A minibinder against a bacterial phage tail protein

An isoleucine marked this site on a bacterial phage tail protein. The starting binder, a helical chain of 63 residues, laid aromatic and aliphatic side chains against it and hydrogen-bonded to its backbone.

Target sequence: MSVINRATAHYAAQERLIISVPEWGDESGPLMVHVFPMTMAEVNLMQKIASKKASNIEQAANIIVVKAKDESGKRIFSINDRDKLMQEADYRVVSRIAEKIEEHFFGDLDTHKGNSDATPSDATS

Starting binder: SIEKIIELIEGAMEKLREALAIAKKYEKGEDVSEEDVRHSIYNALFYLNMGSEDLEEELEELQ

Predicted starting complex, target first:
């Protein structure tokens, strides 16, 4: 077995984030958004399109189009849905989903590191 | 569906047309920045990248 096969198997075995979005549900129940780990291709793509502002509604719509998937791993939104997410969807719902995705990948570092660092950093500036 | 294929192609063309217009303004020294050019090109490339995935799925569904 090649090393590349072990790398892709490790990726496939990672836990996915699941986000319940009742606002976009139907008679079957809330929309369930599945978020898989970031690939390097996805990181590179999103960094290029985020060059102006990291937190605007455009960035939120972009991350949703790239990362929001159904249970089978198929993207829920096509690229042409991006403008509708920006212009015709409730920004609080769009932002909440994008923030949950960002928190999943980066949120614990900001919150926990800040709290931990406050006590020991008072002496050395 | 062929309707979605048409929409995907049209969406990508719209973003390319926007990027081309901004690039031409920058070349002429009009009031657009280098960052405006970069953003519009990367936005068009985003549509091409994601649109190609969407197009392939639509072609498979045509059968």
């Amino acid at each position: 077995m090649s090393v590349i096969n072990r790398a892709t198997a490790h990726y496939a075995a990672q836990e996915r984030l699941i986000i319940s979005v009742p606002e976009w549900g139907d008679e079957s129940g809330p929309l369930m958004v599945h978020v898989f780990p970031m690939t390097m291709a996805e990181v590179n793509l999103m960094q290029k399109i985020a060059s102006k502002k990291a937190s605007n509604i455009e960035q939120a719509a972009n991350i949703i189009v790239v990362k929001a998937k159904d249970e089978s791993g198929k993207r829920i939104f096509s690229i042409n849905d991006r403008d509708k997410l920006m212009q015709e969807a409730d920004y609080r719902v769009v932002s909440r989903i994008a923030e949950k995705i960002e928190e999943h990948f980066f949120g614990d570092l900001d919150t926990h590191k800040g709290n931990s660092d406050a006590t020991p950093s008072d002496a050395t500036s | 569906s062929i309707e979605k294929i048409i929409e995907l192609i049209e969406g990508a063309m719209e973003k390319l047309r926007e990027a081309l217009a901004i690039a031409k303004k920058y070349e002429k020294g009009e009031d657009v920045s280098e960052e405006d050019v970069r953003h519009s090109i990367y936005n068009a490339l985003f549509y091409l990248n994601m649109g190609s995935e969407d197009l392939e799925e639509e072609l498979e569904e045509l059968q």

All structures and binding effects were computed, and experiments might show otherwise. Each candidate was made by changing the best binder so far, called the incumbent.

The first candidate combined E7->D, L8->V and Y47->H, and its predicted affinity was lower. On binder helix 2, Y47 had packed against target I79 and R82 and hydrogen-bonded to D83, whereas histidine reached only I79. On helix 1, V8 settled against target I79, but D7 lost a backbone hydrogen bond with target N80. Either loss could have contributed.

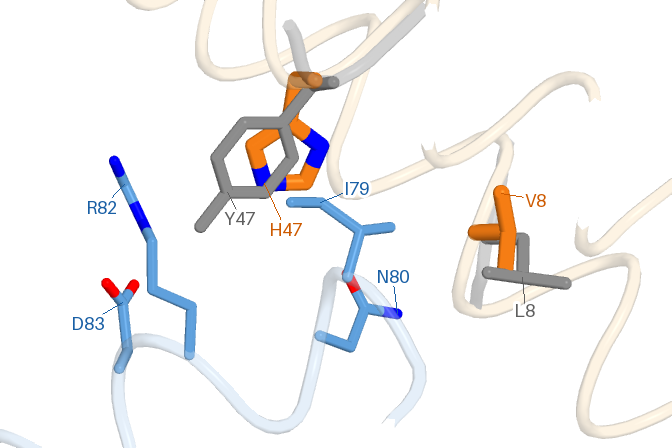
Y47->H and L8->V near target I79, N80, R82 and D83, with old side chains gray, new ones orange and target residues blue. The close-ups each come from a single predicted structure, whose polar contacts are dashed; the text counts only contacts that most of the models share.

N49->E, on helix 2, gave stronger predicted binding, and this candidate became the incumbent. Asparagine had only grazed target L45, while glutamate packed against it, perhaps through its extra methylene group. Binder E35 also gained a hydrogen bond to target S51.

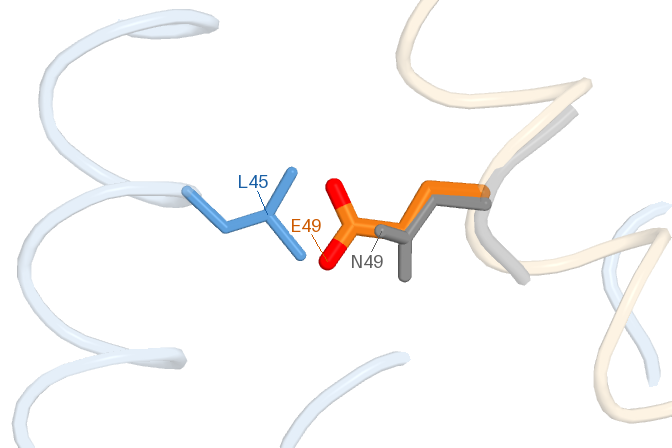
N49->E beside target L45.

Together, L8->F, E53->V and D54->R made a far poorer predicted binder. The complex could not be modelled reliably. Both binder acids had formed salt bridges with target R75, so removing one charge and reversing the other plausibly replaced attraction with repulsion, although the bulkier F8 may also have mattered.

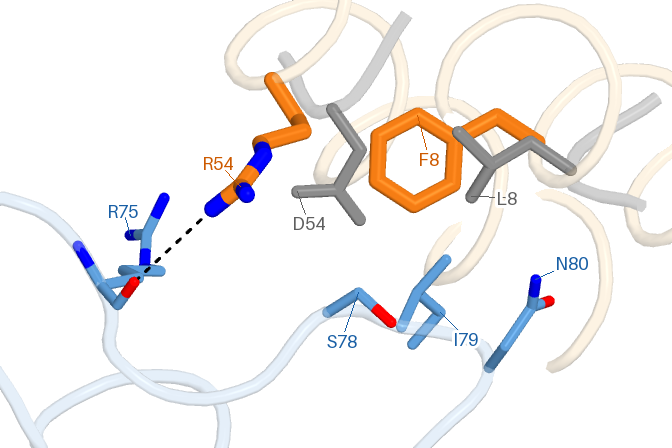
D54->R and L8->F with target R75, S78, I79 and N80.

With H39->Y, predicted binding was weaker. Like histidine, tyrosine at this helix 2 position lay against target loop residues S51, K53 and A54 and hydrogen-bonded to E58, so local contacts did not explain the result. Farther along, binder Y47 lost its hydrogen bond to target D83.

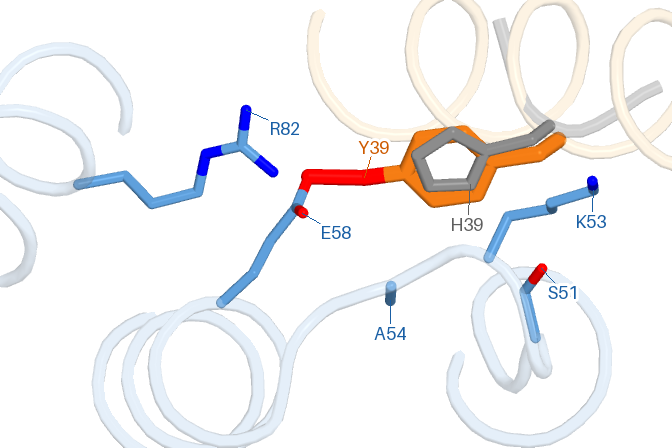
H39->Y among target S51, K53, A54 and E58.

A candidate carrying L8->I, D36->Y and M50->H had much lower predicted affinity, and its placement was uncertain. Binder D36 had paired with target K53, and M50 had rested on target R75 and I79. Losing the charge or putting a polar ring in a largely nonpolar spot could each have been costly.

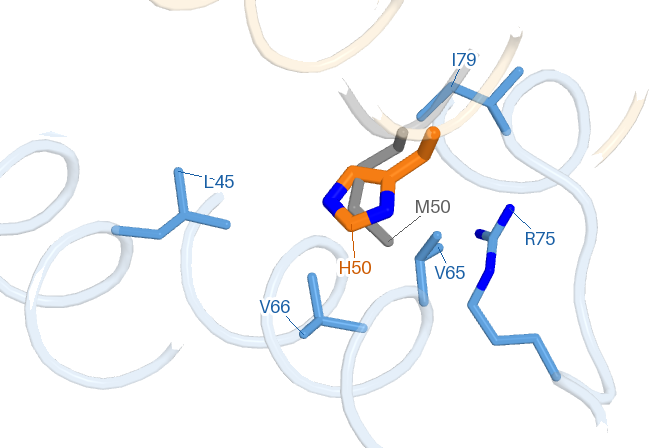
M50->H near target L45, V65, V66, R75 and I79.

M50->L left predicted affinity about the same, and the incumbent stayed. Leucine preserved the packing against target R75 and I79 and the backbone hydrogen bond with R75, and it also reached target L45. One aliphatic side chain apparently stood in for another.

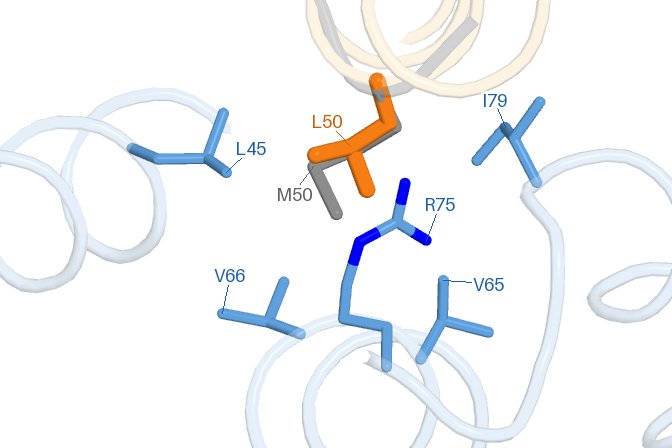
M50->L with target L45, R75 and I79.

The set D36->Y, Y47->Q and M50->W was predicted to destabilize the complex greatly. No dependable structure emerged. The changes removed the acid facing target K53 and the ring lying on target I79 and R82, while tryptophan may have been too large for methionine's place.

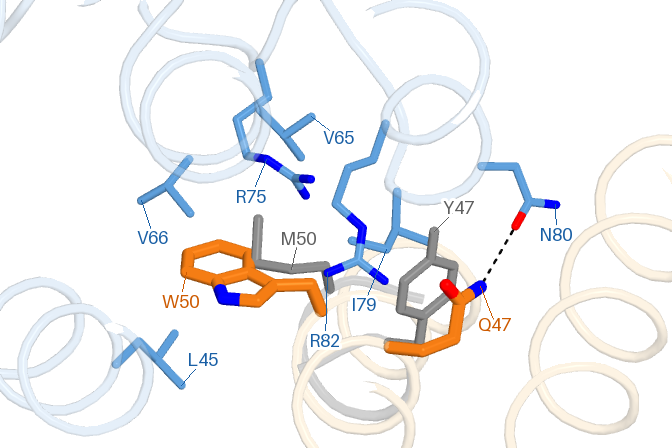
M50->W and Y47->Q near target L45, R75, I79 and R82.

G51->I alone made predicted binding far weaker and left the binder without a convincing position. This helix 2 glycine had made only glancing contact with target I79. Its lack of a side chain probably allowed a close approach that branched isoleucine obstructed.

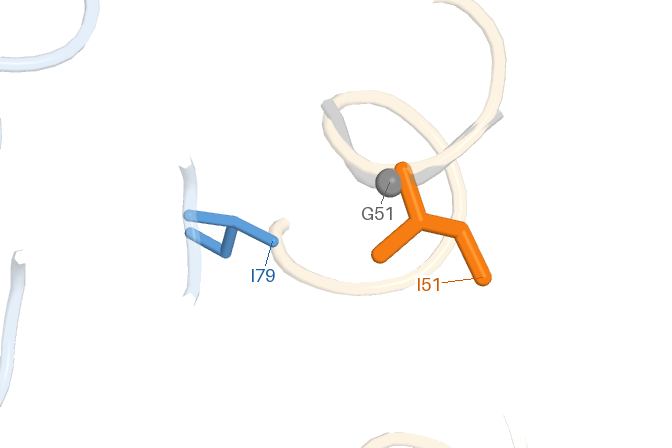
G51->I beside target I79.

After Y42->N, predicted binding was essentially unchanged, so the change was not adopted. Asparagine, on helix 2, kept tyrosine's packing against target K48 and added a hydrogen bond to its backbone. Binder E35 lost its bond to target S51, possibly offsetting the gain.

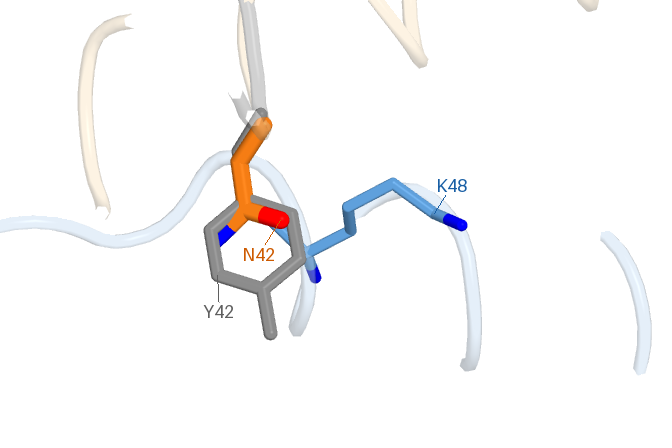
Y42->N beside target K48.

Combining L8->Q, M50->W and G51->I gave a much poorer predicted binder, with no trustworthy bound arrangement. G51->I had been sufficient for such a loss by itself, and a neighboring tryptophan may have added to the crowding near target I79.

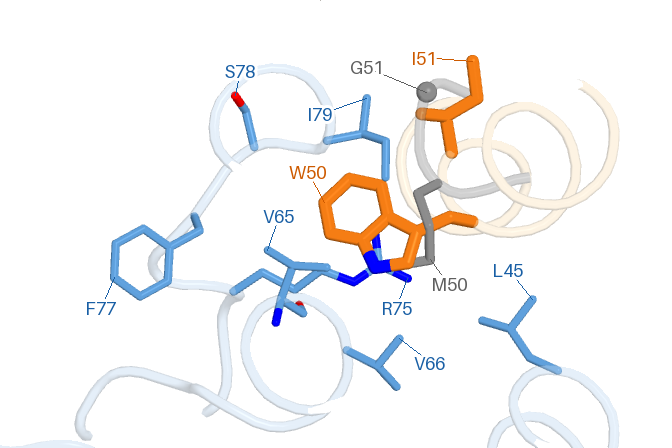
M50->W and G51->I near target R75, F77, S78 and I79.

For E7->K, H39->R and E53->Q, predicted affinity was lower. R39 gave up histidine's loop packing and hydrogen bond to target E58, and merely brushed target K52. Neutral Q53 held target R75 by a hydrogen bond in place of a salt bridge. The backbone bond between binder position 7 and target N80 disappeared, as did the salt bridge from binder K15 to target D83. No single loss could be blamed.

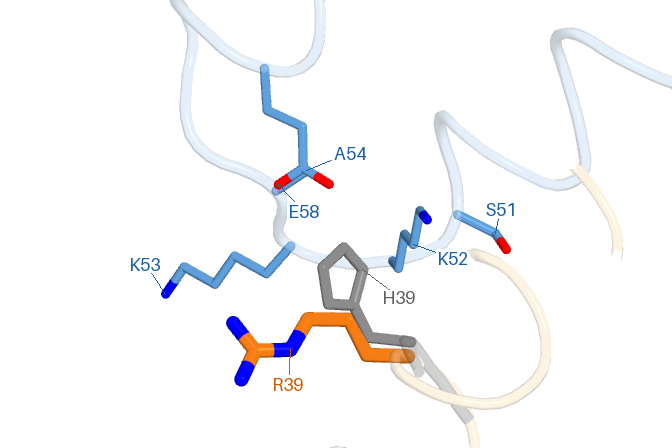
H39->R with target S51, K52, K53, A54 and E58.

The changes S33->D, Y42->N and M50->L were predicted to stabilize the complex, and all passed into the new incumbent. In the binder's loop, serine had scarcely reached target K53, but aspartate formed a salt bridge with it. N42 again bonded to the backbone of target K48, and L50 again reached target L45. The binder's own L45 also came to rest on target K48. Since the other changes had been neutral singly, the new charge pair was a plausible cause, although it was never tested alone.

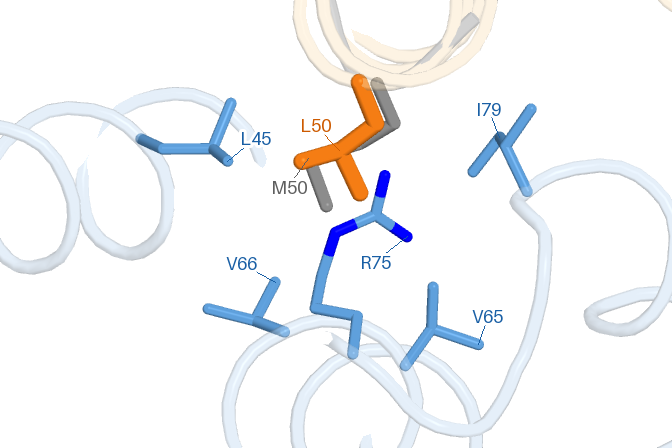
M50->L among target L45, V65, V66, R75 and I79.

With N43->G, F46->L and G51->V, predicted affinity was far lower, and the binding geometry was unresolved. Binder F46 had nestled among target L45, I49, N62, V66 and I79, a mostly hydrophobic patch that leucine might fill less well. G43 lacked the amide that had bonded to target R82, and V51 put bulk where isoleucine had fared badly.

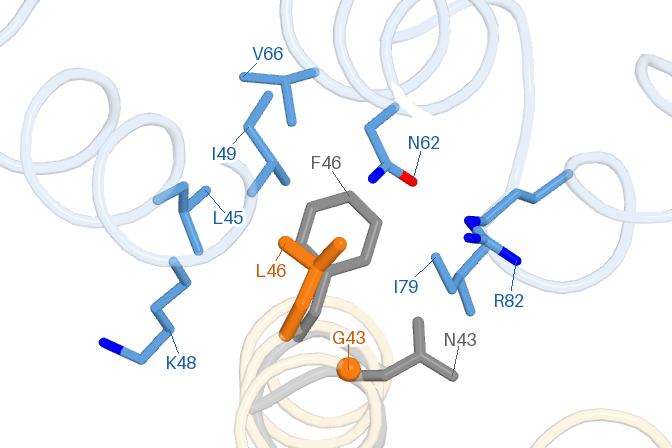
F46->L and N43->G near target L45, I49, N62, V66, I79 and R82.

The candidate bearing E7->V, D33->E and D54->M showed much weaker predicted binding. E33 kept the salt bridge to target K53, and V7 lay against target N80 in place of a backbone hydrogen bond. M54 packed against target S78 and I79 but lost aspartate's salt bridge to R75 and hydrogen bond to the I79 backbone, a likely source of the decline. Binder N42 also let go of target K48, and L50 lost its backbone bond with target R75.

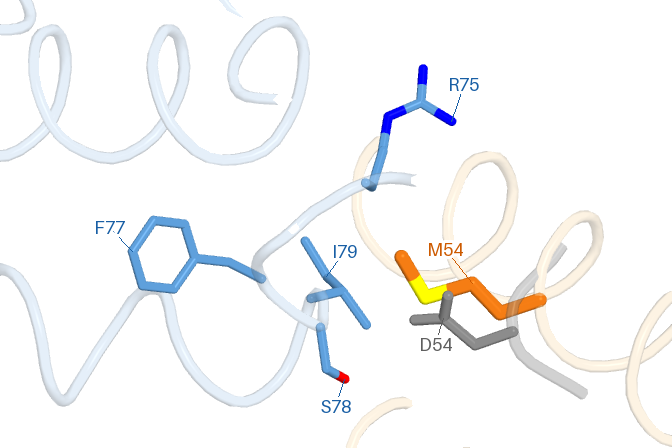
D54->M with target R75, F77, S78 and I79.

N42->S, L45->F and Y47->G together were predicted to destabilize the complex severely. S42 kept the hydrogen bond to the backbone of target K48, but neither it nor F45 retained the packing there. G47 lost tyrosine's packing against target I79 and R82 and its hydrogen bonds to R82 and D83. New contact between binder F46 and target R82 evidently did not compensate.

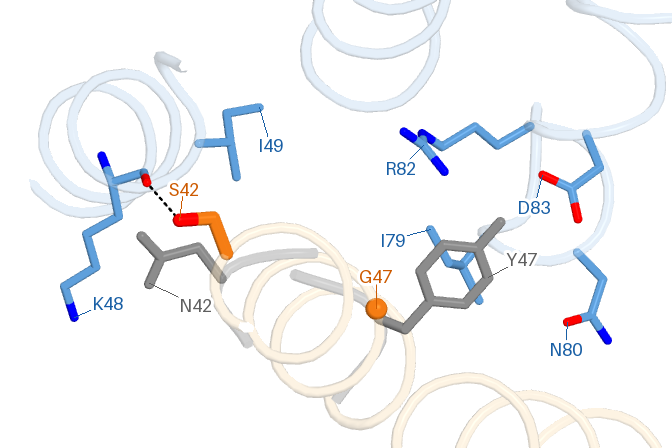
Y47->G and N42->S near target K48, I79, R82 and D83.

Introducing G11->H, F46->Y and E53->P produced a far poorer predicted binder that could not be placed with confidence. Proline removed a salt bridge to target R75 and may have distorted helix 2. The added hydroxyl in the hydrophobic patch and the new ring near target N80 were also possible causes.

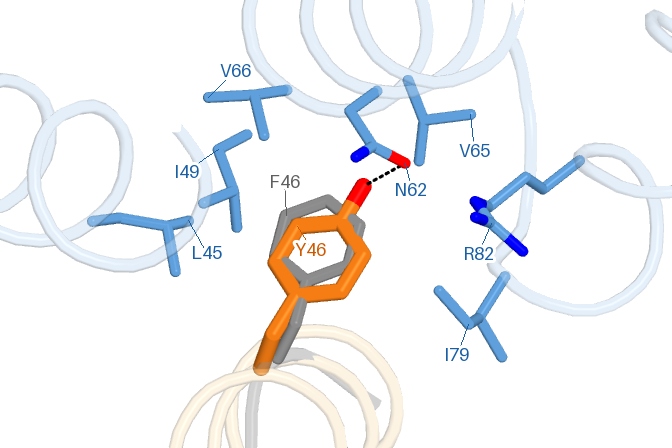
F46->Y among target L45, I49, N62, V66 and I79.

With G11->N, H39->Y and N43->L, predicted affinity was higher, and the candidate became the incumbent. On helix 1, N11 hydrogen-bonded to target N80, which glycine had hardly touched. Binder E7 and L8 now packed against N80, although E7 lost its backbone bond. Y39 kept histidine's contacts and added target I49, while L43 gave up the hydrogen bond to target R82 and only skimmed it and I49. H39->Y alone had been unfavorable in an earlier incumbent, so the gain probably depended on the surrounding changes.

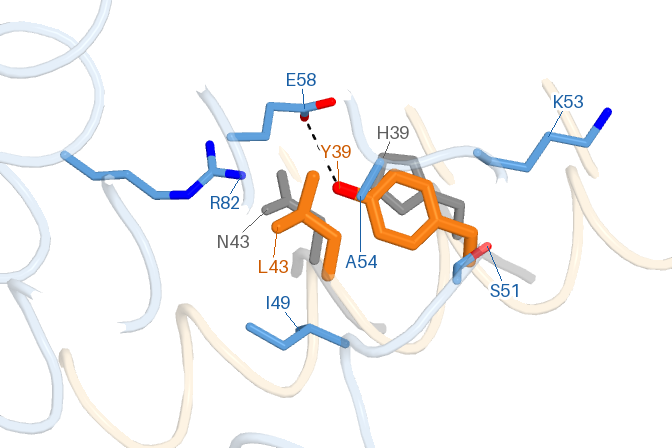
H39->Y and N43->L with target I49, S51, K53, A54, E58 and R82.

This candidate was the best overall, with far stronger predicted binding than the start and a confidently modelled interface. It carried G11->N, S33->D, H39->Y, Y42->N, N43->L, N49->E and M50->L.

Final binder: SIEKIIELIENAMEKLREALAIAKKYEKGEDVDEEDVRYSINLALFYLELGSEDLEEELEELQ

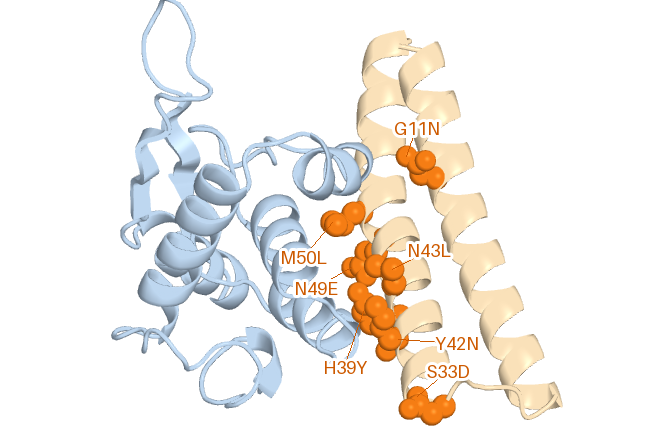
The final complex, with the target pale blue, the binder pale orange and side chains that differ from the start as orange spheres.

The predictions favored a binder helix with a nonpolar center: F46 in the patch formed by target L45, I49, V66 and I79, Y47 over target I79 and R82, methionine or leucine at position 50, and glycine at 51. On either side they favored acids facing the target's basic residues, with binder E53 and D54 at R75, E57 at K74, and D33 and D36 at K53. Binder E49 against target L45, a hydrogen-bonding ring at position 39 near target E58, and asparagines at 11 and 42 facing target N80 and K48 completed the interface.

The clearest thing to avoid was a bulky side chain at binder position 51. The predictions also disfavored candidates that removed the acids facing target R75, replaced binder F46 or Y47, or put a ring at position 50, although those changes were only ever tried alongside others.